Scientist: Which surface of the target does this binder cover?

Colleague: It lies across the strands of bacterial ribosome-binding factor A, reaching a neighbouring loop and helix. All structures and binding outcomes here are computed predictions, with no assay behind them.

Scientist: The target sequence is: MSVLPYKRADRVAELLKEEISRILAEEVKDPRIGMVTITRVRLTDDLRYARVYFSVMGGVQKRDQSLTGLNRAKQFIRAEIRAHTDLRYTPEVEFLYDDSLDYSERIEHLIAEIHRSKENDEA

The starting nanobody is: QVQLVESGGGLVQPGGSLRLSCAASGSSISDYRVGWYRQAPGEQRESVASMDSNNSATYADSVKGRFTISRDNAKNTVALQMNSLKPEDTAVYYCHALDWAGDTDRHYWGQGTQVTVSS

A model of the two together, with the target as the first chain:
């Protein structure tokens, strides 16, 4: 069987990304959860643990509110995954904020601060 | 590289309590997912409890409300408080740590400690 170039964990992670996105859009009604986007899912090779990365607009307060709501909905989300997929085991889910965009913005801000400091020192 | 050593197993009556402890050495486990698995004779190893690096705990349905996982990052230890023990909890209990921050899953296991619940 040629299943190269991907691992089962990567295929299942893709399935989970699609299913969790659907569940959040269609089934979860927690007002703390903002307009979240699931950006990436990382699954362990044994399929037991999943890190589900999300983004949301609205800064740190909206991020924290959404994380709180996602964590409270975690068992419901797992039950929906079990009901709607053929997975032998439903992985344990950990929600994490995807800060890759924030990191890029922080780097840009740091560079600007360095240039501003140099200009002030020369002035 | 992490080494895990369990302690606290033993023989206990039904309804009793035990506290398992796991000492980690070699590296800090504060960023790892930690947990406890168990294996009864002739059975597959099953997850009992786990805790992510943000201290969110997850439990098998069979132990919810009876078992509590905790960690002490200052002491680099993990614990499992087991209350209201039943004969079906009899198993070898393994401490587990998972480092998956990079692209490779690194699983670390202790040697196991026997828990026997018998009247």
């Amino acid at each position: 069987m040629s299943v190269l170039p991907y691992k089962r964990a990567d295929r299942v992670a893709e399935l989970l990304k699609e299913e969790i996105s659907r569940i959040l859009a269609e089934e979860v009604k927690d007002p703390r959860i903002g307009m979240v986007t699931i950006t990436r899912v990382r699954l362990t090779d044994d399929l037991r643990y999943a890190r589900v990365y999300f983004s949301v607009m609205g800064g740190v307060q909206k991020r924290d509110q959404s994380l709180t709501g996602l964590n409270r909905a975690k068992q419901f989300i797992r039950a929906e995954i079990r009901a709607h997929t053929d997975l032998r085991y439903t992985p344990e889910v950990e929600f994490l904020y995807d800060d890759s965009l924030d990191y890029s913005e922080r780097i840009e801000h740091l560079i600007a601060e360095i240039h501003r400091s140099k200009e002030n020192d020369e002035a | 590289q992490v080494q895990l050593v369990e302690s606290g197993g033993g023989l206990v009556q039904p309804g009793g309590s035990l506290r398992l402890s796991c000492a980690a050495s070699g590296s800090s486990i504060s960023d790892y997912r930690v947990g406890w698995y168990r294996q009864a004779p002739g059975e597959q190893r099953e997850s009992v409890a786990s805790m992510d690096s943000n201290n969110s705990a997850t439990y098998a349905d069979s132990v919810k409300g009876r078992f509590t996982i905790s960690r002490d990052n200052a002491k680099n230890t993990v614990a499992l408080q087991m209350n209201s023990l039943k004969p079906e909890d009899t198993a070898v209990y393994y401490c587990h740590a998972l480092d998956w921050a990079g692209d490779t899953d690194r699983h670390y296991w202790g040697q196991g400690t026997q828990v026997t619940v018998s009247s």

Numbering is sequential along each chain, with no antibody scheme. In the first step, does T58E/W100F gain or lose affinity?

Colleague: It gains predicted affinity and becomes the parent, the design that further changes build on. In CDR3, F100 keeps tryptophan's packing against target R42, T44, Y49 and R51, gives up A50, and adds a backbone hydrogen bond to R42. The smaller ring may seat better. In CDR2, E58 lies against target E92 as threonine did, despite their like charges. Neither change can be credited alone.

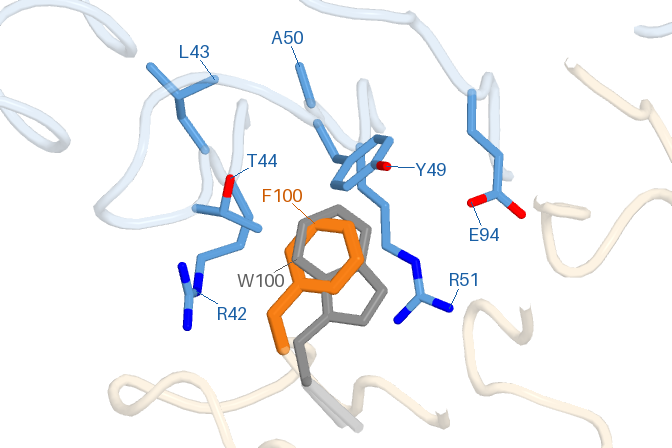
W100F beside target R42, T44, Y49 and R51, with the old side chain gray, the new one orange and target residues blue. Here and below, any dashes link polar atoms that lie close in one sampled model; the text goes by what most predictions agree on, which may be fewer bonds.

Scientist: What does N54E/D103W/D105V do to binding strength?

Colleague: Predicted strength drops sharply, with no reliable pose. In the parent, N54 hydrogen-bonds to the target's F95 backbone, while D105 forms a salt bridge with target R42 and bonds to the D45 backbone. Valine's side chain can do neither of D105's jobs, which may contribute.

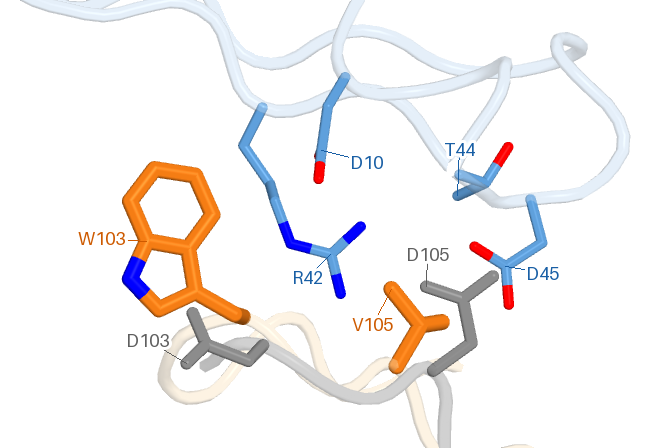
D105V and D103W near target R42, T44 and D45, with the variant laid onto the earlier pose.

Scientist: True or false: R33H/S50T/D105E strengthens binding.

Colleague: True, predicted binding improves, and this is the new parent. H33 in CDR1 keeps arginine's packing on target Y49, and both it and T50 in CDR2 gain hydrogen bonds to target E92. E105 keeps the loop contacts at T44 and D45 but loses the R42 salt bridge. Elsewhere, binder E58 pairs with R78, F100 reaches L43, and N54 switches from F95 to E94. Supplying that acidic strand with donors plausibly helps.

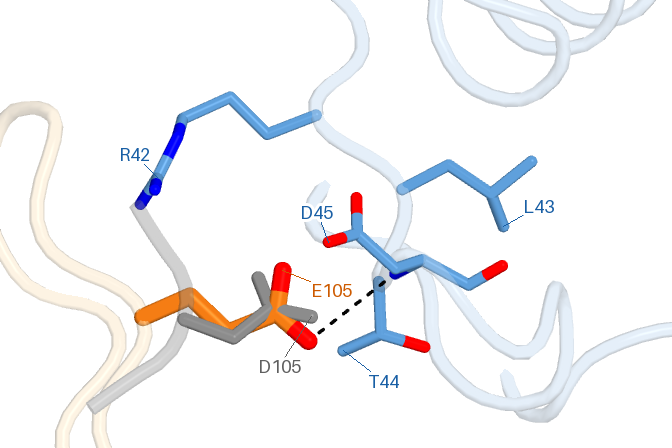
D105E beside target R42, T44 and D45.

Scientist: I need something at least as good as the parent. Does H33L/T50Y clear that bar?

Colleague: No, it is predicted to fall far short. Both new residues touch target Y49, and binder Y37 gains a hydrogen bond to it, but the bonds from 33 and 50 to E92 vanish. E58 also loses target R78, and F100 leaves Y49. Packing seems a poor substitute for donors beside a carboxylate.

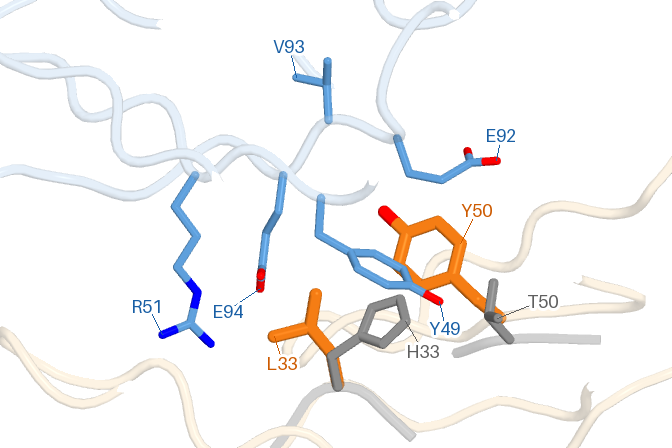
H33L and T50Y near target Y49 and E92.

Scientist: Does D31P/D52E/G102V gain or lose affinity?

Colleague: It loses heavily in the prediction, with no trustworthy placement. The parent's D31 and G102 bond through their backbones to target R51 and R42, and D52 pairs with target K74. Proline and valine restrict backbone shape, and glutamate lengthens the acid's reach, so any could be responsible.

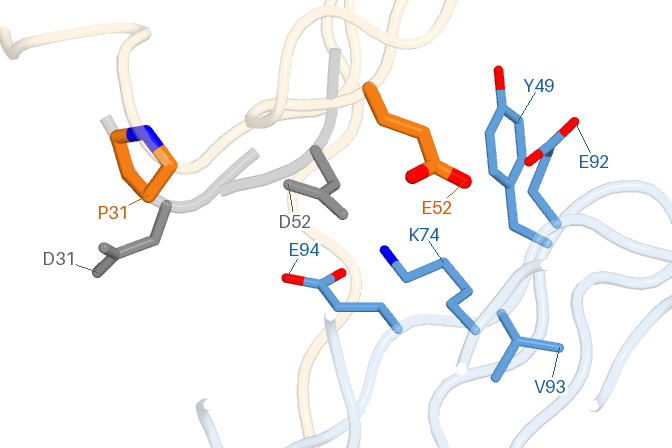
D52E and D31P, with target Y49, K74, E92 and E94.

Scientist: How does E58I/D103N affect binding strength?

Colleague: Computed strength decreases greatly. Isoleucine rests against target Q75 and E92 but loses glutamate's hydrogen bond to Q75 and salt bridge to R78. In CDR3, N103 gives up aspartate's salt bridge with target R40 and only grazes R42. Binder S56 gains a bond to K74, but the lost charge pairs probably outweigh it.

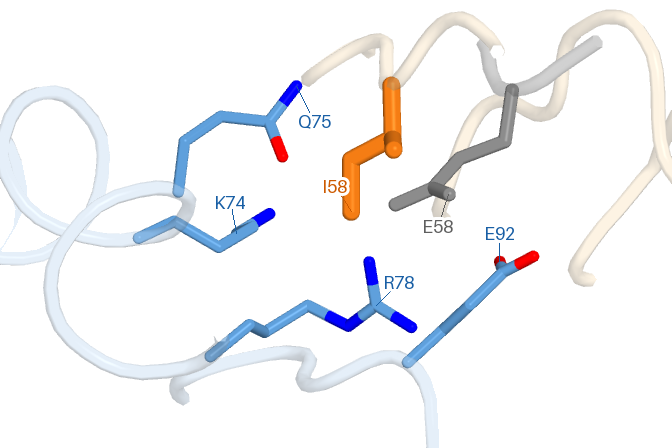
E58I among target Q75, R78 and E92.

Scientist: True or false: N54R/L98Y/G102Q strengthens binding.

Colleague: False; modelled binding gets much weaker, and the pose is uncertain. In the parent, N54 bonds to target E94, L98 in CDR3 rests on Y49, and G102 bonds to R42. All three replacements are larger, so crowding could be the cause.

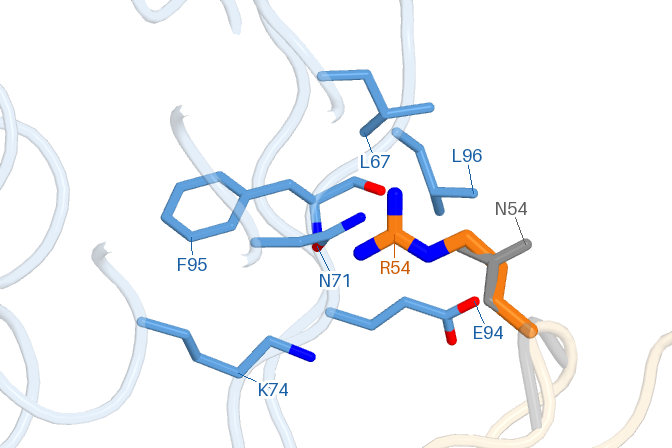
N54R near target K74, E94 and F95, with the variant laid onto the earlier pose.

Scientist: Does S56T/F100I at least match the parent?

Colleague: No, its predicted binding falls short. Position 56 in CDR2 only brushes target K74 either way. I100 keeps most of phenylalanine's contacts but loses target L43 and the backbone bond to R51, and binder D103 loses R40. A flat ring probably fills this site better than a branched chain.

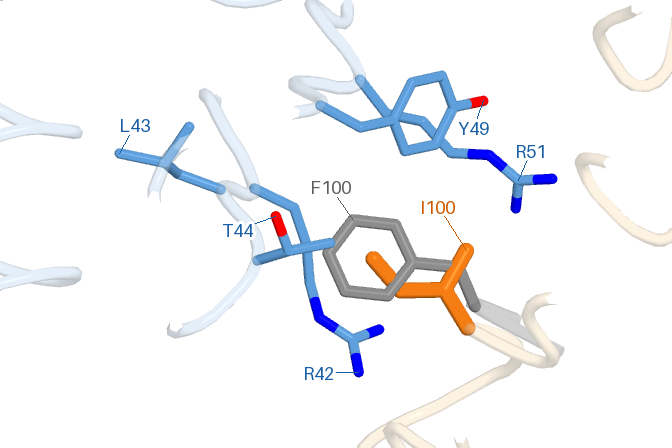
F100I among target R42, L43, Y49 and R51.

Scientist: Is affinity gained or lost with S53R/L98Q?

Colleague: Much of the predicted affinity is lost, and no dependable pose emerges. The parent's S53 in CDR2 hydrogen-bonds to target E94. Arginine complements that charge but may be too long, while glutamine puts a polar group where leucine met target Y49.

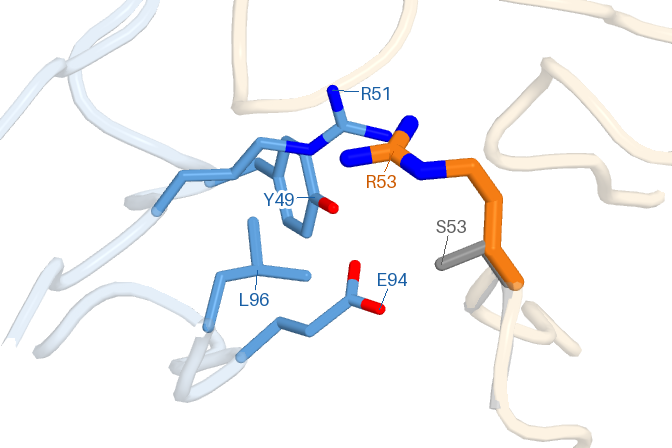
S53R near target R51 and E94, with the variant laid onto the earlier pose.

Scientist: What is the impact of D31N/N54V?

Colleague: Binding is expected to weaken. N31 loses the backbone bond to target R51, and V54, with no side-chain donor, loses the bond to target E94. Both remain only in faint contact, which likely explains the decline.

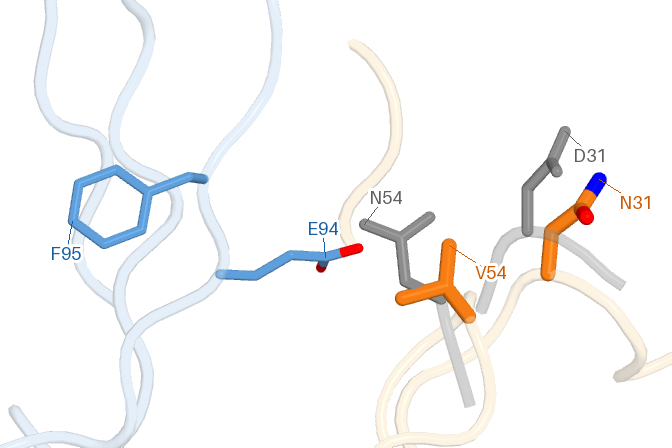
N54V and D31N, with target E94 and F95.

Scientist: True or false: F100W/E105D strengthens binding.

Colleague: False; predicted binding is far weaker with these starting residues restored. W100 regains target A50 but loses L43 and the backbone bond to R51. The shorter D105 loses the bond to the target's D45 backbone without recovering R42. Binder N54 also loses E94, D103 loses R40, and E58 stops packing on E92, suggesting a disturbance across the interface.

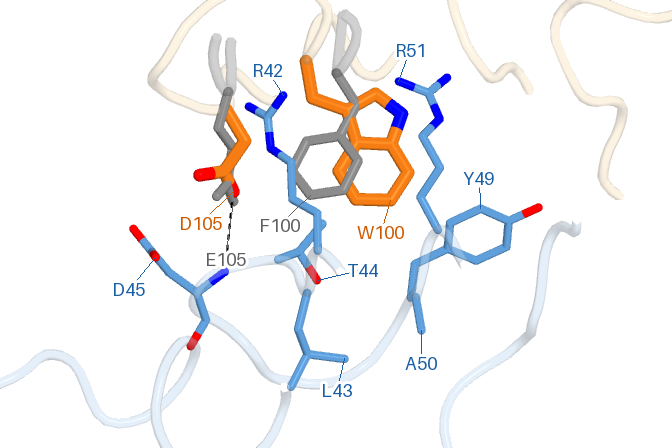
F100W and E105D beside target R42, T44, D45 and Y49.

Scientist: Is E58Y/D103W at least as good as the parent?

Colleague: No, it is predicted to bind less well. Y58 stays against target E92 and bonds to the V93 backbone, but gives up Q75 and R78. W103 merely skims target R40 and R42. The same salt bridges go as with E58I/D103N, and the new backbone bond may be why this loss is milder.

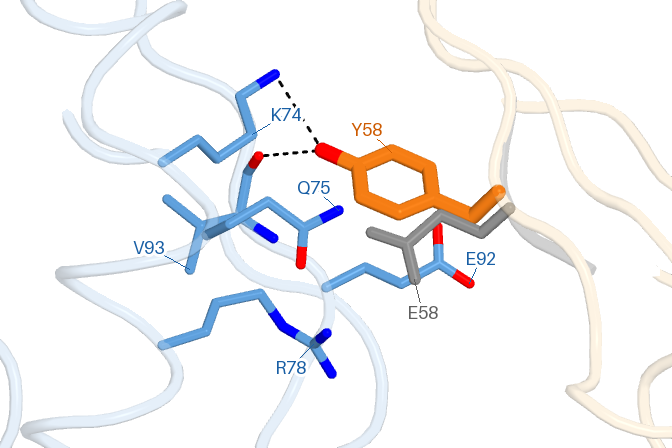
E58Y near target Q75, R78, E92 and V93.

Scientist: Does D52Y/L98T/T104E gain or lose affinity?

Colleague: Modelled affinity falls steeply, and the binder shifts. Y52 lies against target Y49 instead of pairing with K74. T98 and E104 keep no stable contact, where leucine touched Y49 and threonine's backbone bonded to R42. Binder H33, T50 and S53 also lose their bonds to E92 and E94, perhaps through that shift.

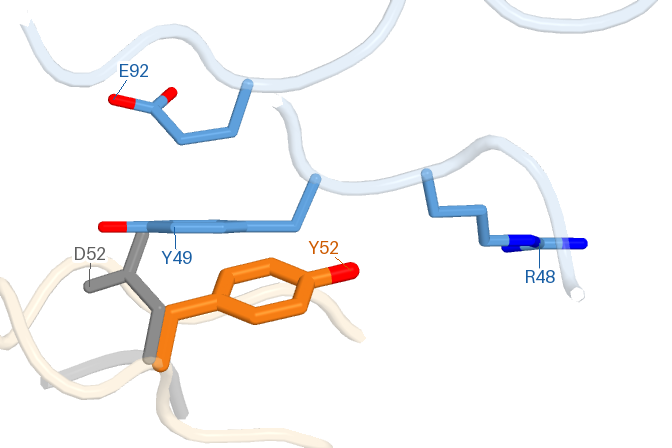
D52Y with target R48, Y49 and E92, with the old binder laid onto the new pose.

Scientist: How does D52R/F100W change binding strength?

Colleague: Predicted strength decreases sharply, leaving no credible pose. Arginine reverses the charge that paired with target K74, and might repel it despite the acidic E94 nearby. Tryptophan enlarges the ring between target R42 and R51, so the blame cannot be assigned.

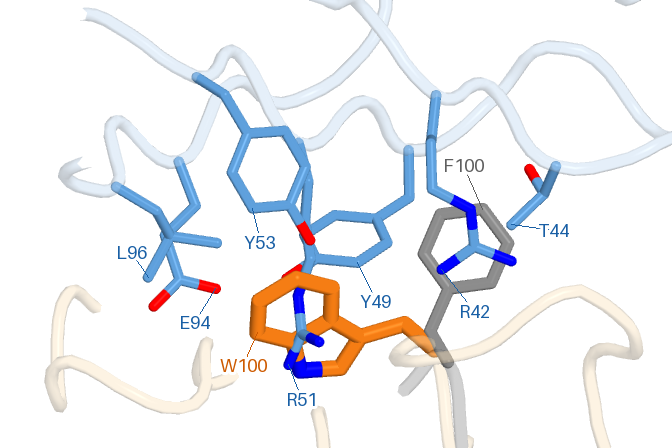
F100W among target R42, Y49 and R51, with the variant laid onto the earlier pose.

Scientist: True or false: H33I/G102D/E105W strengthens binding.

Colleague: False; computed binding is much weaker, without a settled placement. Isoleucine cannot make histidine's bond to target E92. Aspartate replaces the flexible glycine at R42, and tryptophan brings bulk to the T44 and D45 loop. Each is a plausible cost.

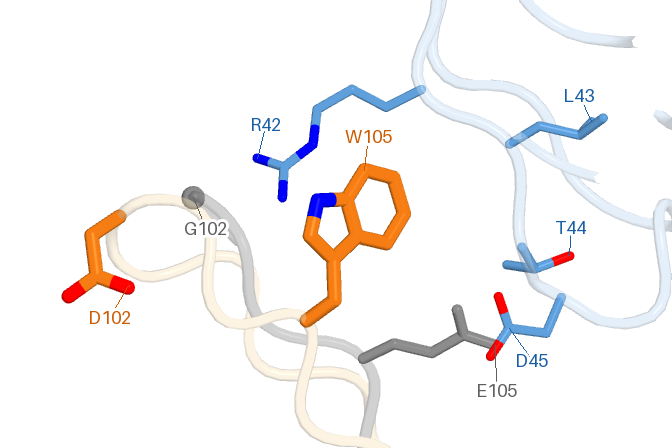
E105W and G102D near target R42, T44 and D45.

Scientist: Does L98F/F100Y/D103F match or beat the parent?

Colleague: No, it is predicted to fall far below, with no convincing pose. Positions 98 and 100, which both rest on target Y49, grow larger and may crowd each other. Phenylalanine at 103 also removes the acid that paired with target R40.

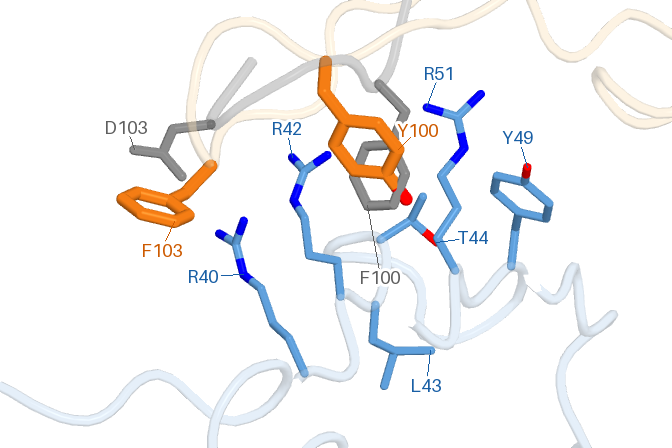
F100Y and D103F near target R40, R42 and Y49, with the variant laid onto the earlier pose.

Scientist: Which design comes out best overall?

Colleague: The parent from the third step, carrying R33H/S50T/T58E/W100F/D105E. It is predicted to bind far better than the start, with moderate confidence in its interface.

Its sequence is: QVQLVESGGGLVQPGGSLRLSCAASGSSISDYHVGWYRQAPGEQRESVATMDSNNSAEYADSVKGRFTISRDNAKNTVALQMNSLKPEDTAVYYCHALDFAGDTERHYWGQGTQVTVSS

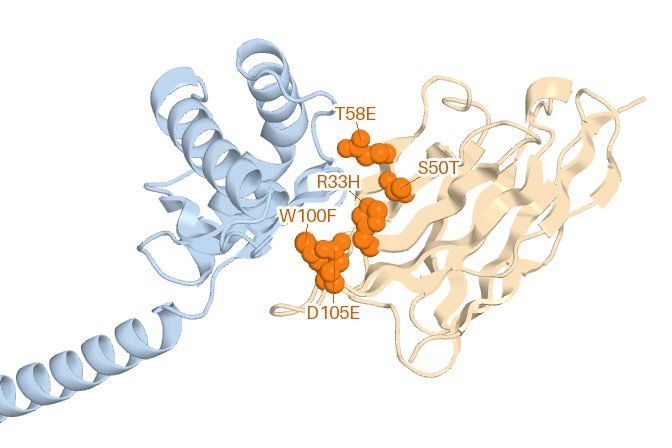
The final complex, with the target pale blue, the binder pale orange and side chains that differ from the start as orange spheres.

Scientist: So what does this target want from a binder?

Colleague: The predictions favor a compact nonpolar centre with polar partners around it. Binder F100 fits among target R42, L43, T44, Y49 and R51, with L98 also on Y49. Target E92 and E94 suit modest-sized donors: H33 and T50 for the first, S53 and N54 for the second. Binder acids D52, E58 and D103 meet target K74, R78 and R40, while E105 reaches the D45 backbone. Binder D31, G102 and T104 contribute backbone bonds to R51 and R42.

The predictions disfavor trading those donors or acids for greasy side chains, adding bulk at 98, 100 or 102, and placing arginine at 52 to 54. Because the changes always come in groups, each preference for a single position remains an inference.